Designing a nanobody against a (2Fe-2S)-binding protein from Actinomycetes

Target sequence, possibly one domain of the protein: MAHVLRQVTEDLILIAMGGRRVLAQADCPHRGGRLLFSHVNERTLRISCPLHLSSFDIVDGKVASGPACDPLRIHAVLPEEGELP

Starting nanobody (VHH): EVQLQASGGGLVQAGGSLRLSCAASGRTSSIKAMAWFRQAPGKEREFVTAIILDIGYRSYTDSVKGRFTISRDNAKNTVYLEMNSLKPEDTAVYYCATRVSWNPRPITDEGAYDYWGQGTQVTVSS

The predicted pose of the binder on its target:
């Protein structure tokens, strides 16, 4: 299975995996770790910040495991087909 | 806090073209995306196209791909819908909408949008 993490602007990353395409904040809501360098779990659709290992569900941005308390802010959810930004 | 004015609708023969405008006013710096939806008589309102302003990403419903183009004018906080090769089934009231919030709903979903214009009628005669 393939995934894409791509910095789109200074503030936004694209997370594409499991047929989902999500444009989200580029920095972890906990302490600003750069999510571009995250570990992803394609089976659970989660992204883990490299700094303190907060993880987030990419479907709705909810915290899957701490230390983050705030959800991942989702800028937009893109259609499953078409070009990636 | 954002007001939208859609204009440019009218009556056109099949195969013709129209250009719709959606002008945003108010707190326009917070707008993340703008979209066009349409509603034909007796039908549910449906997604037509959207643009994500920060990155210029555009999405189109299948039935309008290659015929419709969404674009924007940054200087006037206006988006346009260029409609070419119009068909009778394109007849509808066209609504523009904006998203200002963080929202996990798809950009094709009505629920992804916070503010709506009043709509402009497009009628395509056969």
């Amino acid at each position: 299975m393939a995934h894409v993490l791509r910095q789109v602007t200074e503030d936004l990353i694209l997370i594409a995996m499991g047929g989902r395409r999500v444009l989200a904040q580029a920095d972890c809501p906990h302490r600003g770790g750069r999510l571009l360098f995250s570990h992803v779990n394609e089976r659970t659709l989660r992204i883990s910040c490299p700094l303190h290992l907060s993880s987030f569900d990419i479907v709705d941005g909810k915290v899957a495991s701490g230390p983050a308390c705030d959800p991942l802010r989702i800028h937009a959810v893109l259609p499953e087909e078409g070009e990636l930004p | 806090e954002v007001q939208l004015q859609a204009s440019g609708g009218g009556l056109v023969q099949a195969g013709g073209s129209l250009r719709l405008s959606c002008a945003a006013s108010g707190r326009t710096s917070s707008i993340k995306a703008m979209a066009w939806f349409r509603q034909a008589p007796g039908k549910e309102r449906e997604f037509v196209t959207a643009i994500i302003l920060d990155i210029g990403y555009r999405s189109y419903t299948d039935s309008v791909k290659g015929r419709f183009t969404i674009s924007r004018d940054n200087a006037k906080n206006t988006v346009y819908l260029e409609m070419n090769s119009l068909k009778p089934e394109d007849t509808a009231v066209y609504y523009c909408a904006t998203r200002v919030s963080w929202n996990p709903r798809p950009i094709t979903d009505e629920g992804a949008y916070d503010y709506w214009g009043q709509g402009t009628q497009v009628t395509v005669s056969s």

The site spans strands and loops of the target. In the starting design, the binder's CDR3 lies along the target stretch from Arg73 to Pro79 and also touches Asp60. CDR2 meets a largely nonpolar patch made of the target's Val8, Leu23, Ala76, Leu78 and Pro85, while Lys32 in CDR1 rests on the target's His75. Numbering is sequential along each chain and follows no antibody scheme.

Every structure and outcome here is computed, a model's forecast of binding rather than a measurement. Each candidate carries one mutation in the binder and is compared with the incumbent, the best design up to that point.

What happens on changing isoleucine 55 to asparagine in CDR2?

Prediction: The mutation is expected to be severely damaging. Ile55 sits against the target's Val8 and Pro85, and with asparagine the model cannot place the binder reliably. A polar amide is probably a poor partner for these hydrocarbon side chains.

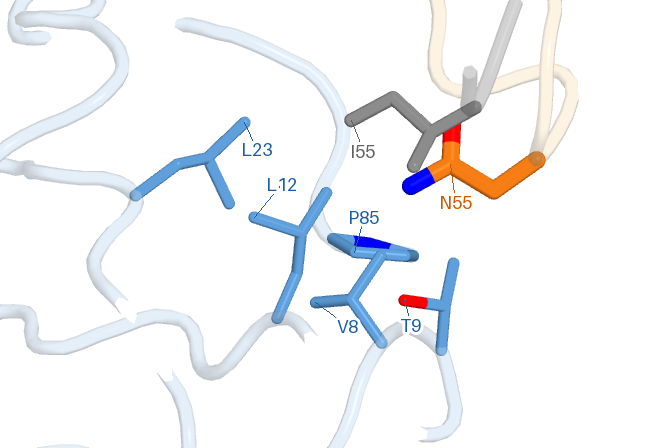
Isoleucine 55 to asparagine beside the target's Val8, Leu23 and Pro85, with the old side chain gray, the new one orange and target residues blue. Throughout, dashed lines are the polar contacts of just the one model drawn; the discussion ignores those that don't recur across predictions.

How does isoleucine 107 to leucine fare in CDR3?

Prediction: This candidate ranks far lower. Ile107 forms a backbone-to-backbone hydrogen bond with the target's Val77 and leans on Pro79, whereas the leucine version has no dependable docked structure. The two residues are equally large and similarly oily, so shape may be the cause: isoleucine branches next to the backbone, which favors an extended, strand-like conformation.

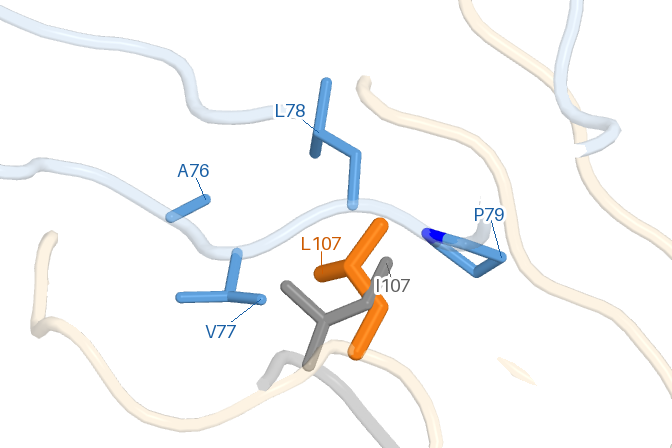
Isoleucine 107 to leucine, with the target's Ala76, Val77, Leu78 and Pro79.

What about tryptophan 102 to leucine, also in CDR3?

Prediction: The change is tolerated by the model, ranking about level with the incumbent, which stays. Trp102 covers the target's Arg73, Ile74 and His75. Leucine keeps only His75, and the binder's Ile52 also loses touch with the target's Ala76. The broad indole ring therefore seems dispensable.

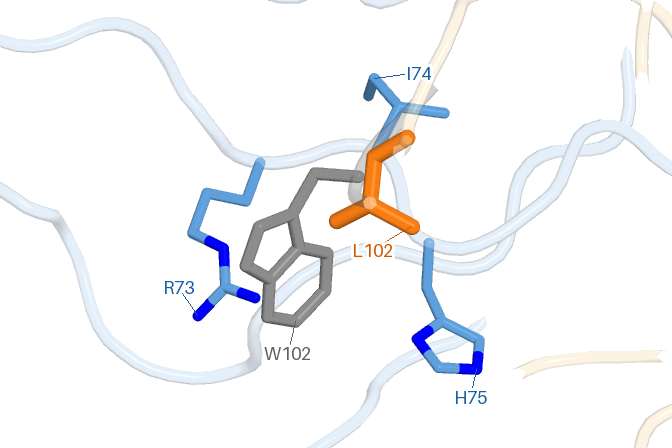
Tryptophan 102 to leucine, near the target's Arg73, Ile74 and His75.

Back in CDR2, what does isoleucine 55 to threonine do?

Prediction: It ranks lower. Threonine still reaches the target's Val8 but lets go of Pro85. The binder's Tyr57 shifts from Pro85 to Gly82 and Leu84, its Ile52 leaves Ala76, and its Arg58 gains a backbone hydrogen bond with the target's Glu83. Threonine retains isoleucine's branching, which may be why it costs less than asparagine, but both results suggest that the position needs nonpolar bulk.

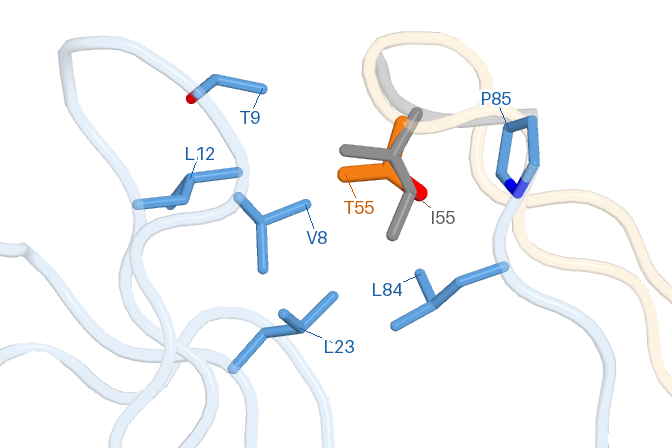
Isoleucine 55 to threonine, with the target's Val8, Leu23, Leu84 and Pro85.

Nearby in CDR2, what follows from tyrosine 57 to arginine?

Prediction: The candidate is much less likely to bind, by the model. Tyr57 lays its ring against the target's Leu78 and Pro85, and arginine yields no trustworthy complex. A flexible, charged chain presumably cannot stand in for a flat ring on this surface, even with target glutamates close by.

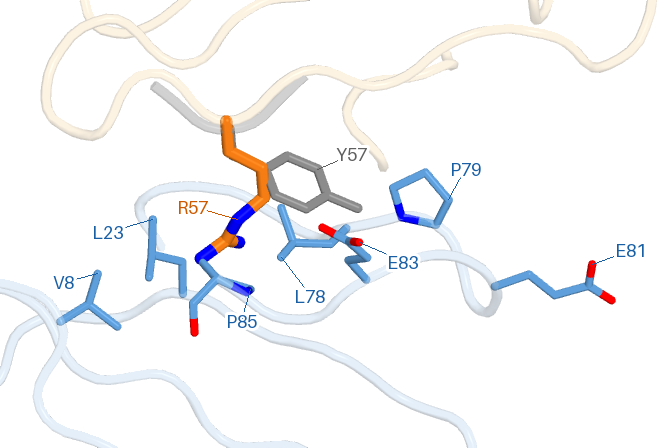
Tyrosine 57 to arginine, laid onto the earlier design's pose, with the target's Leu78, Glu81, Glu83 and Pro85.

And tyrosine 57 to asparagine?

Prediction: Here too the rank drops steeply. The ring that meets the target's Leu78 and Pro85 is gone, and the binder's placement becomes uncertain. Asparagine is neutral, so charge alone cannot account for both results. It is probably too short and polar to cover the patch.

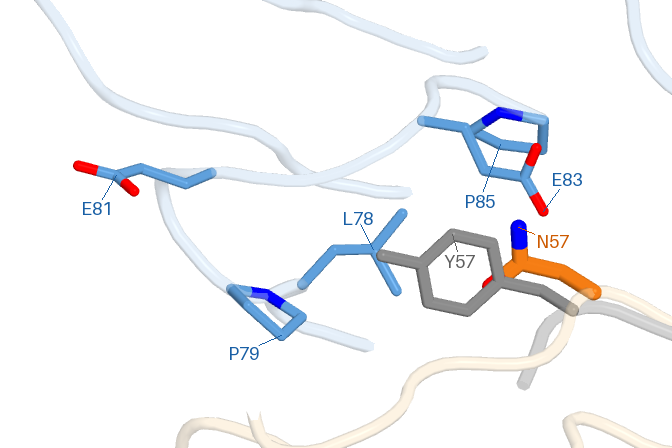
Tyrosine 57 to asparagine, near the target's Leu78, Pro79, Glu83 and Pro85.

What comes of proline 106 to isoleucine in CDR3?

Prediction: The mutation is predicted to be tolerated, with no clear gain, and is not kept. Pro106 touches the target's Val77, and isoleucine extends this to Leu78 and Pro79. The binder's Tyr57 now contacts Pro79 and hydrogen bonds to the target backbone at Pro79 and Gly82. However, the binder's Ile55 and Tyr57 both lose Pro85, and its Ile52 loses Ala76. The gains and losses may cancel.

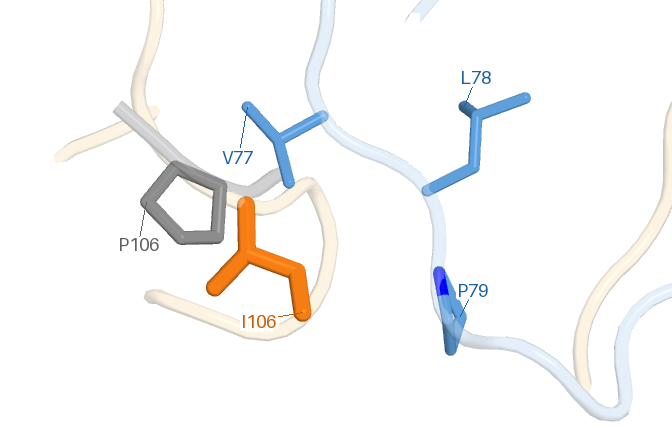
Proline 106 to isoleucine, with the target's Val77, Leu78 and Pro79.

How does the model respond to tyrosine 57 to methionine?

Prediction: This is expected to be heavily damaging. Methionine is nonpolar and might seem suited to tyrosine's partners, the target's Leu78 and Pro85, yet no convincing arrangement emerges. With charged, polar and nonpolar replacements all costly, the position likely needs something particular to tyrosine: its rigid ring, its hydroxyl or both.

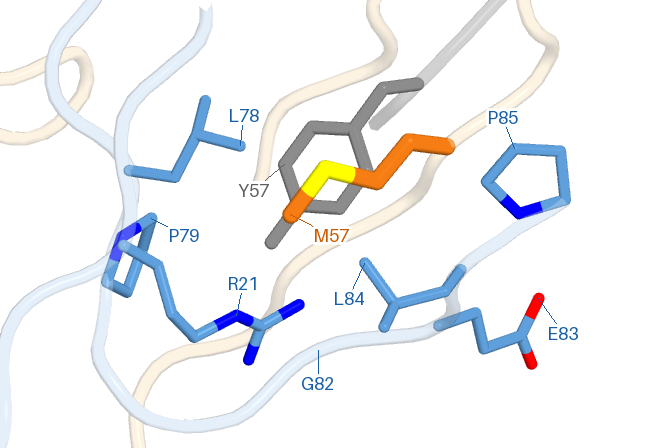
Tyrosine 57 to methionine, among the target's Leu78, Pro79, Leu84 and Pro85.

What is the effect of aspartate 54 to glutamine in CDR2?

Prediction: It is predicted to be advantageous, and the candidate becomes the incumbent. Asp54 only grazes the target's Leu12 and His75. Glutamine hydrogen bonds to Thr9 and settles against Leu12. Its extra methylene probably supplies the reach, and dropping a negative charge near the target's Asp11 may also help.

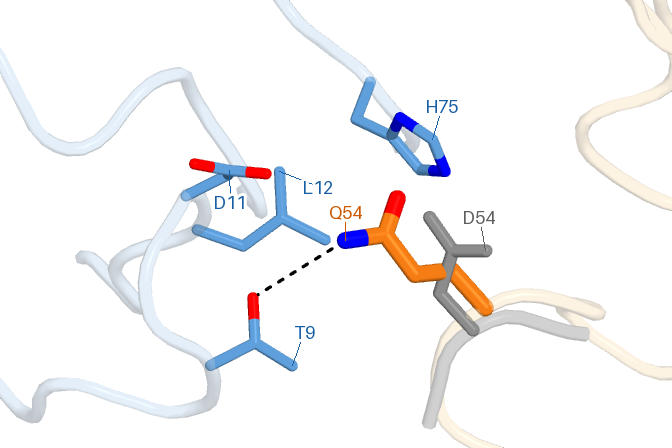
Aspartate 54 to glutamine, with the target's Thr9, Asp11, Leu12 and His75.

With Gln54 in place, how does isoleucine 52 to valine compare in CDR2?

Prediction: The candidate ranks lower. Ile52 nestles against the target's Leu23 and Ala76, while valine, one carbon smaller, merely brushes Leu23 and Leu78. The binder's Tyr57 also loses a hydrogen bond that it makes in the incumbent to the target's Glu83 backbone, and its Trp102 slips off Ile74. Looser packing may matter in this sequence context.

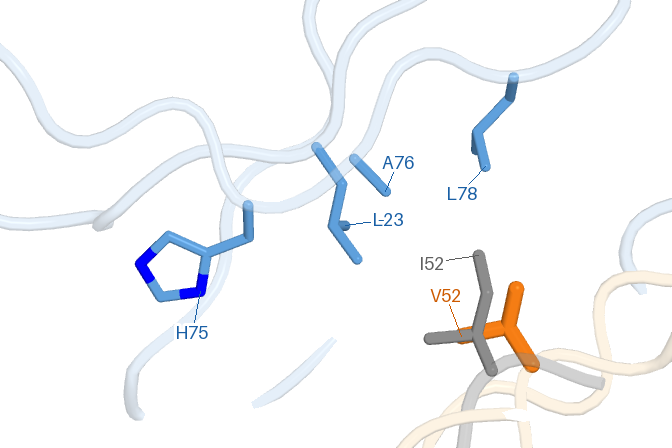
Isoleucine 52 to valine, near the target's Leu23, His75, Ala76 and Leu78.

What does threonine 108 to proline bring to CDR3?

Prediction: The design becomes far less likely to bind, by the model. Thr108 rests on the target's Pro79, and the proline variant cannot be docked with confidence. Proline restricts the backbone and removes its amide hydrogen, which could distort the loop right beside the pairing of the binder's Ile107 with the target's Val77.

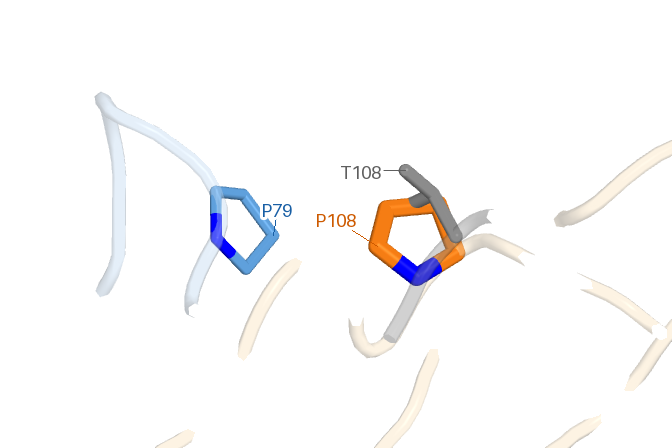
Threonine 108 to proline, beside the target's Pro79.

Where does glutamine 54 to serine lead?

Prediction: The mutation is expected to be damaging. Serine gives up the hydrogen bond to the target's Thr9 and scarcely reaches Leu12. The binder's Ile52 loses Leu23 and Ala76 and its Ile55 loses Pro85, although its Pro104 picks up Ile74. Serine is uncharged like glutamine but short like aspartate, which suggests that length matters here.

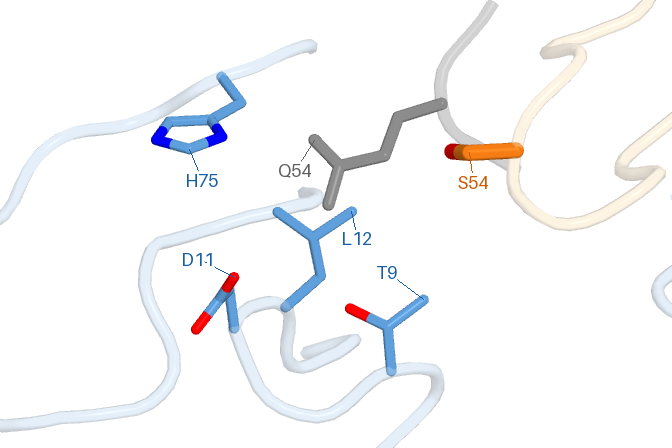
Glutamine 54 to serine, with the target's Thr9, Asp11, Leu12 and His75.

In CDR3, what results from arginine 99 to lysine?

Prediction: This candidate ranks higher and takes over as the incumbent. Arg99 hydrogen bonds to the backbone of the target's His75, whereas lysine lies against Ala76. The positive charge remains, and the slimmer side chain may fit more easily, though the contacts alone do not explain why surrendering a hydrogen bond helps.

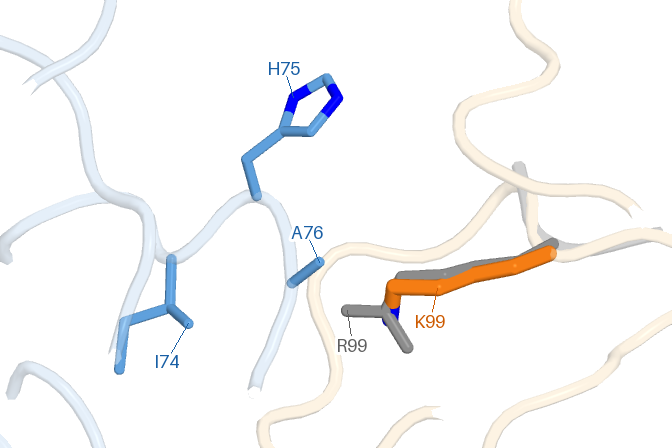
Arginine 99 to lysine, near the target's Ile74, His75 and Ala76.

Now that Lys99 is present, what does isoleucine 52 to valine do?

Prediction: This time it is tolerated by the model, ranking about the same, and Ile52 stays. Valine again trades firm contact with the target's Leu23 and Ala76 for glancing touches, and the binder's Tyr57 again loses its bond to Glu83. Now, however, the binder's Tyr57 and Ser59 both gain contact with the target's Pro79, which may compensate. The cost of a mutation can depend on the rest of the design.

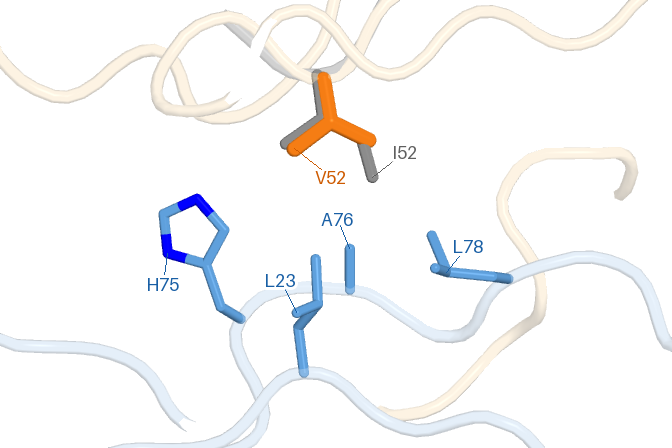
Isoleucine 52 to valine in the Lys99 design, with the target's Leu23, His75, Ala76 and Leu78.

What happens with tryptophan 102 to tyrosine?

Prediction: The candidate is more likely to bind, by the model, and becomes the incumbent. Tyrosine keeps tryptophan's contacts with the target's Arg73 and Ile74 and releases His75. Leucine, in an earlier background, kept only His75 and made little difference. A smaller ring may sit more comfortably on Arg73 and Ile74, but no new contact accounts for the gain.

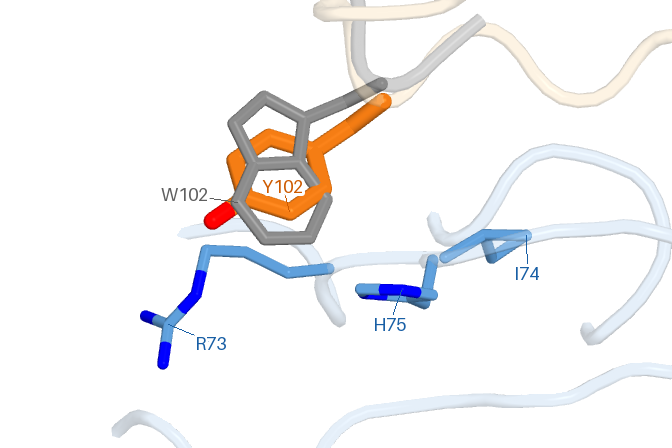
Tryptophan 102 to tyrosine, against the target's Arg73, Ile74 and His75.

How does proline 106 to threonine turn out?

Prediction: Its rank is essentially unchanged, so the incumbent stands. Threonine preserves proline's contact with the target's Val77 and adds a hydrogen bond to that residue's backbone. The bond may only repay the cost of shedding water or losing proline's rigidity. Together with the isoleucine result, this suggests a permissive position.

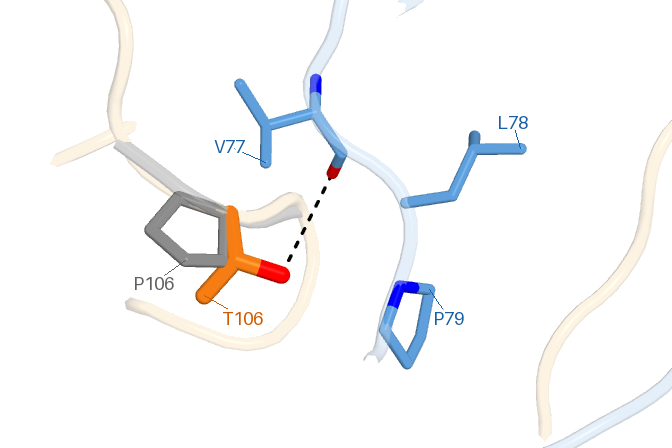
Proline 106 to threonine, with the target's Val77, Leu78 and Pro79.

The best design overall carries aspartate 54 to glutamine, arginine 99 to lysine and tryptophan 102 to tyrosine. It ranks far above the starting nanobody, and its interface is modelled with confidence.

Final sequence: EVQLQASGGGLVQAGGSLRLSCAASGRTSSIKAMAWFRQAPGKEREFVTAIILQIGYRSYTDSVKGRFTISRDNAKNTVYLEMNSLKPEDTAVYYCATKVSYNPRPITDEGAYDYWGQGTQVTVSS

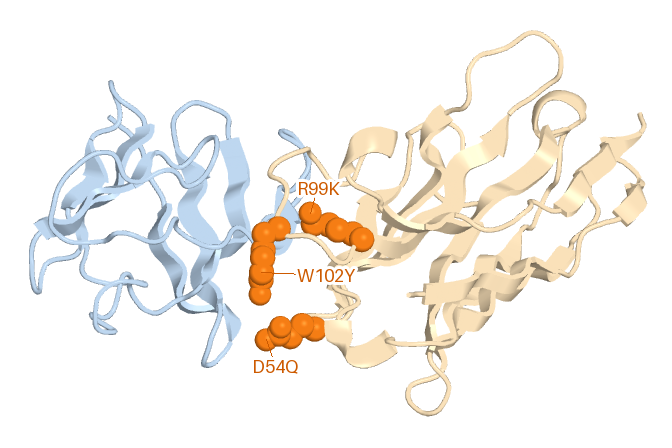
The whole final complex, with the target pale blue, the binder pale orange and side chains that differ from the start as orange spheres.

What does this target want from a binder?

In CDR2, the predictions favor nonpolar bulk from Ile55 against the target's Val8, Leu23 and Pro85, and the ring of Tyr57 on Leu78, Pro79 and Pro85, with a hydrogen bond to the Glu83 backbone. Ile52 is the safer choice over Leu23 and Ala76. Position 54 does best with glutamine, a neutral polar side chain long enough to reach the target's Thr9 and Leu12.

In CDR3, they favor Ile107 paired with the target's Val77 backbone, Thr108 on Pro79, lysine at 99 against Ala76 and tyrosine at 102 over Arg73 and Ile74. Position 106 accepts proline, isoleucine or threonine, and its extra contacts bring no predicted gain. The choices to avoid, by the model, are small polar residues at 55, short side chains at 54, arginine, asparagine or methionine at 57, leucine at 107 and proline at 108.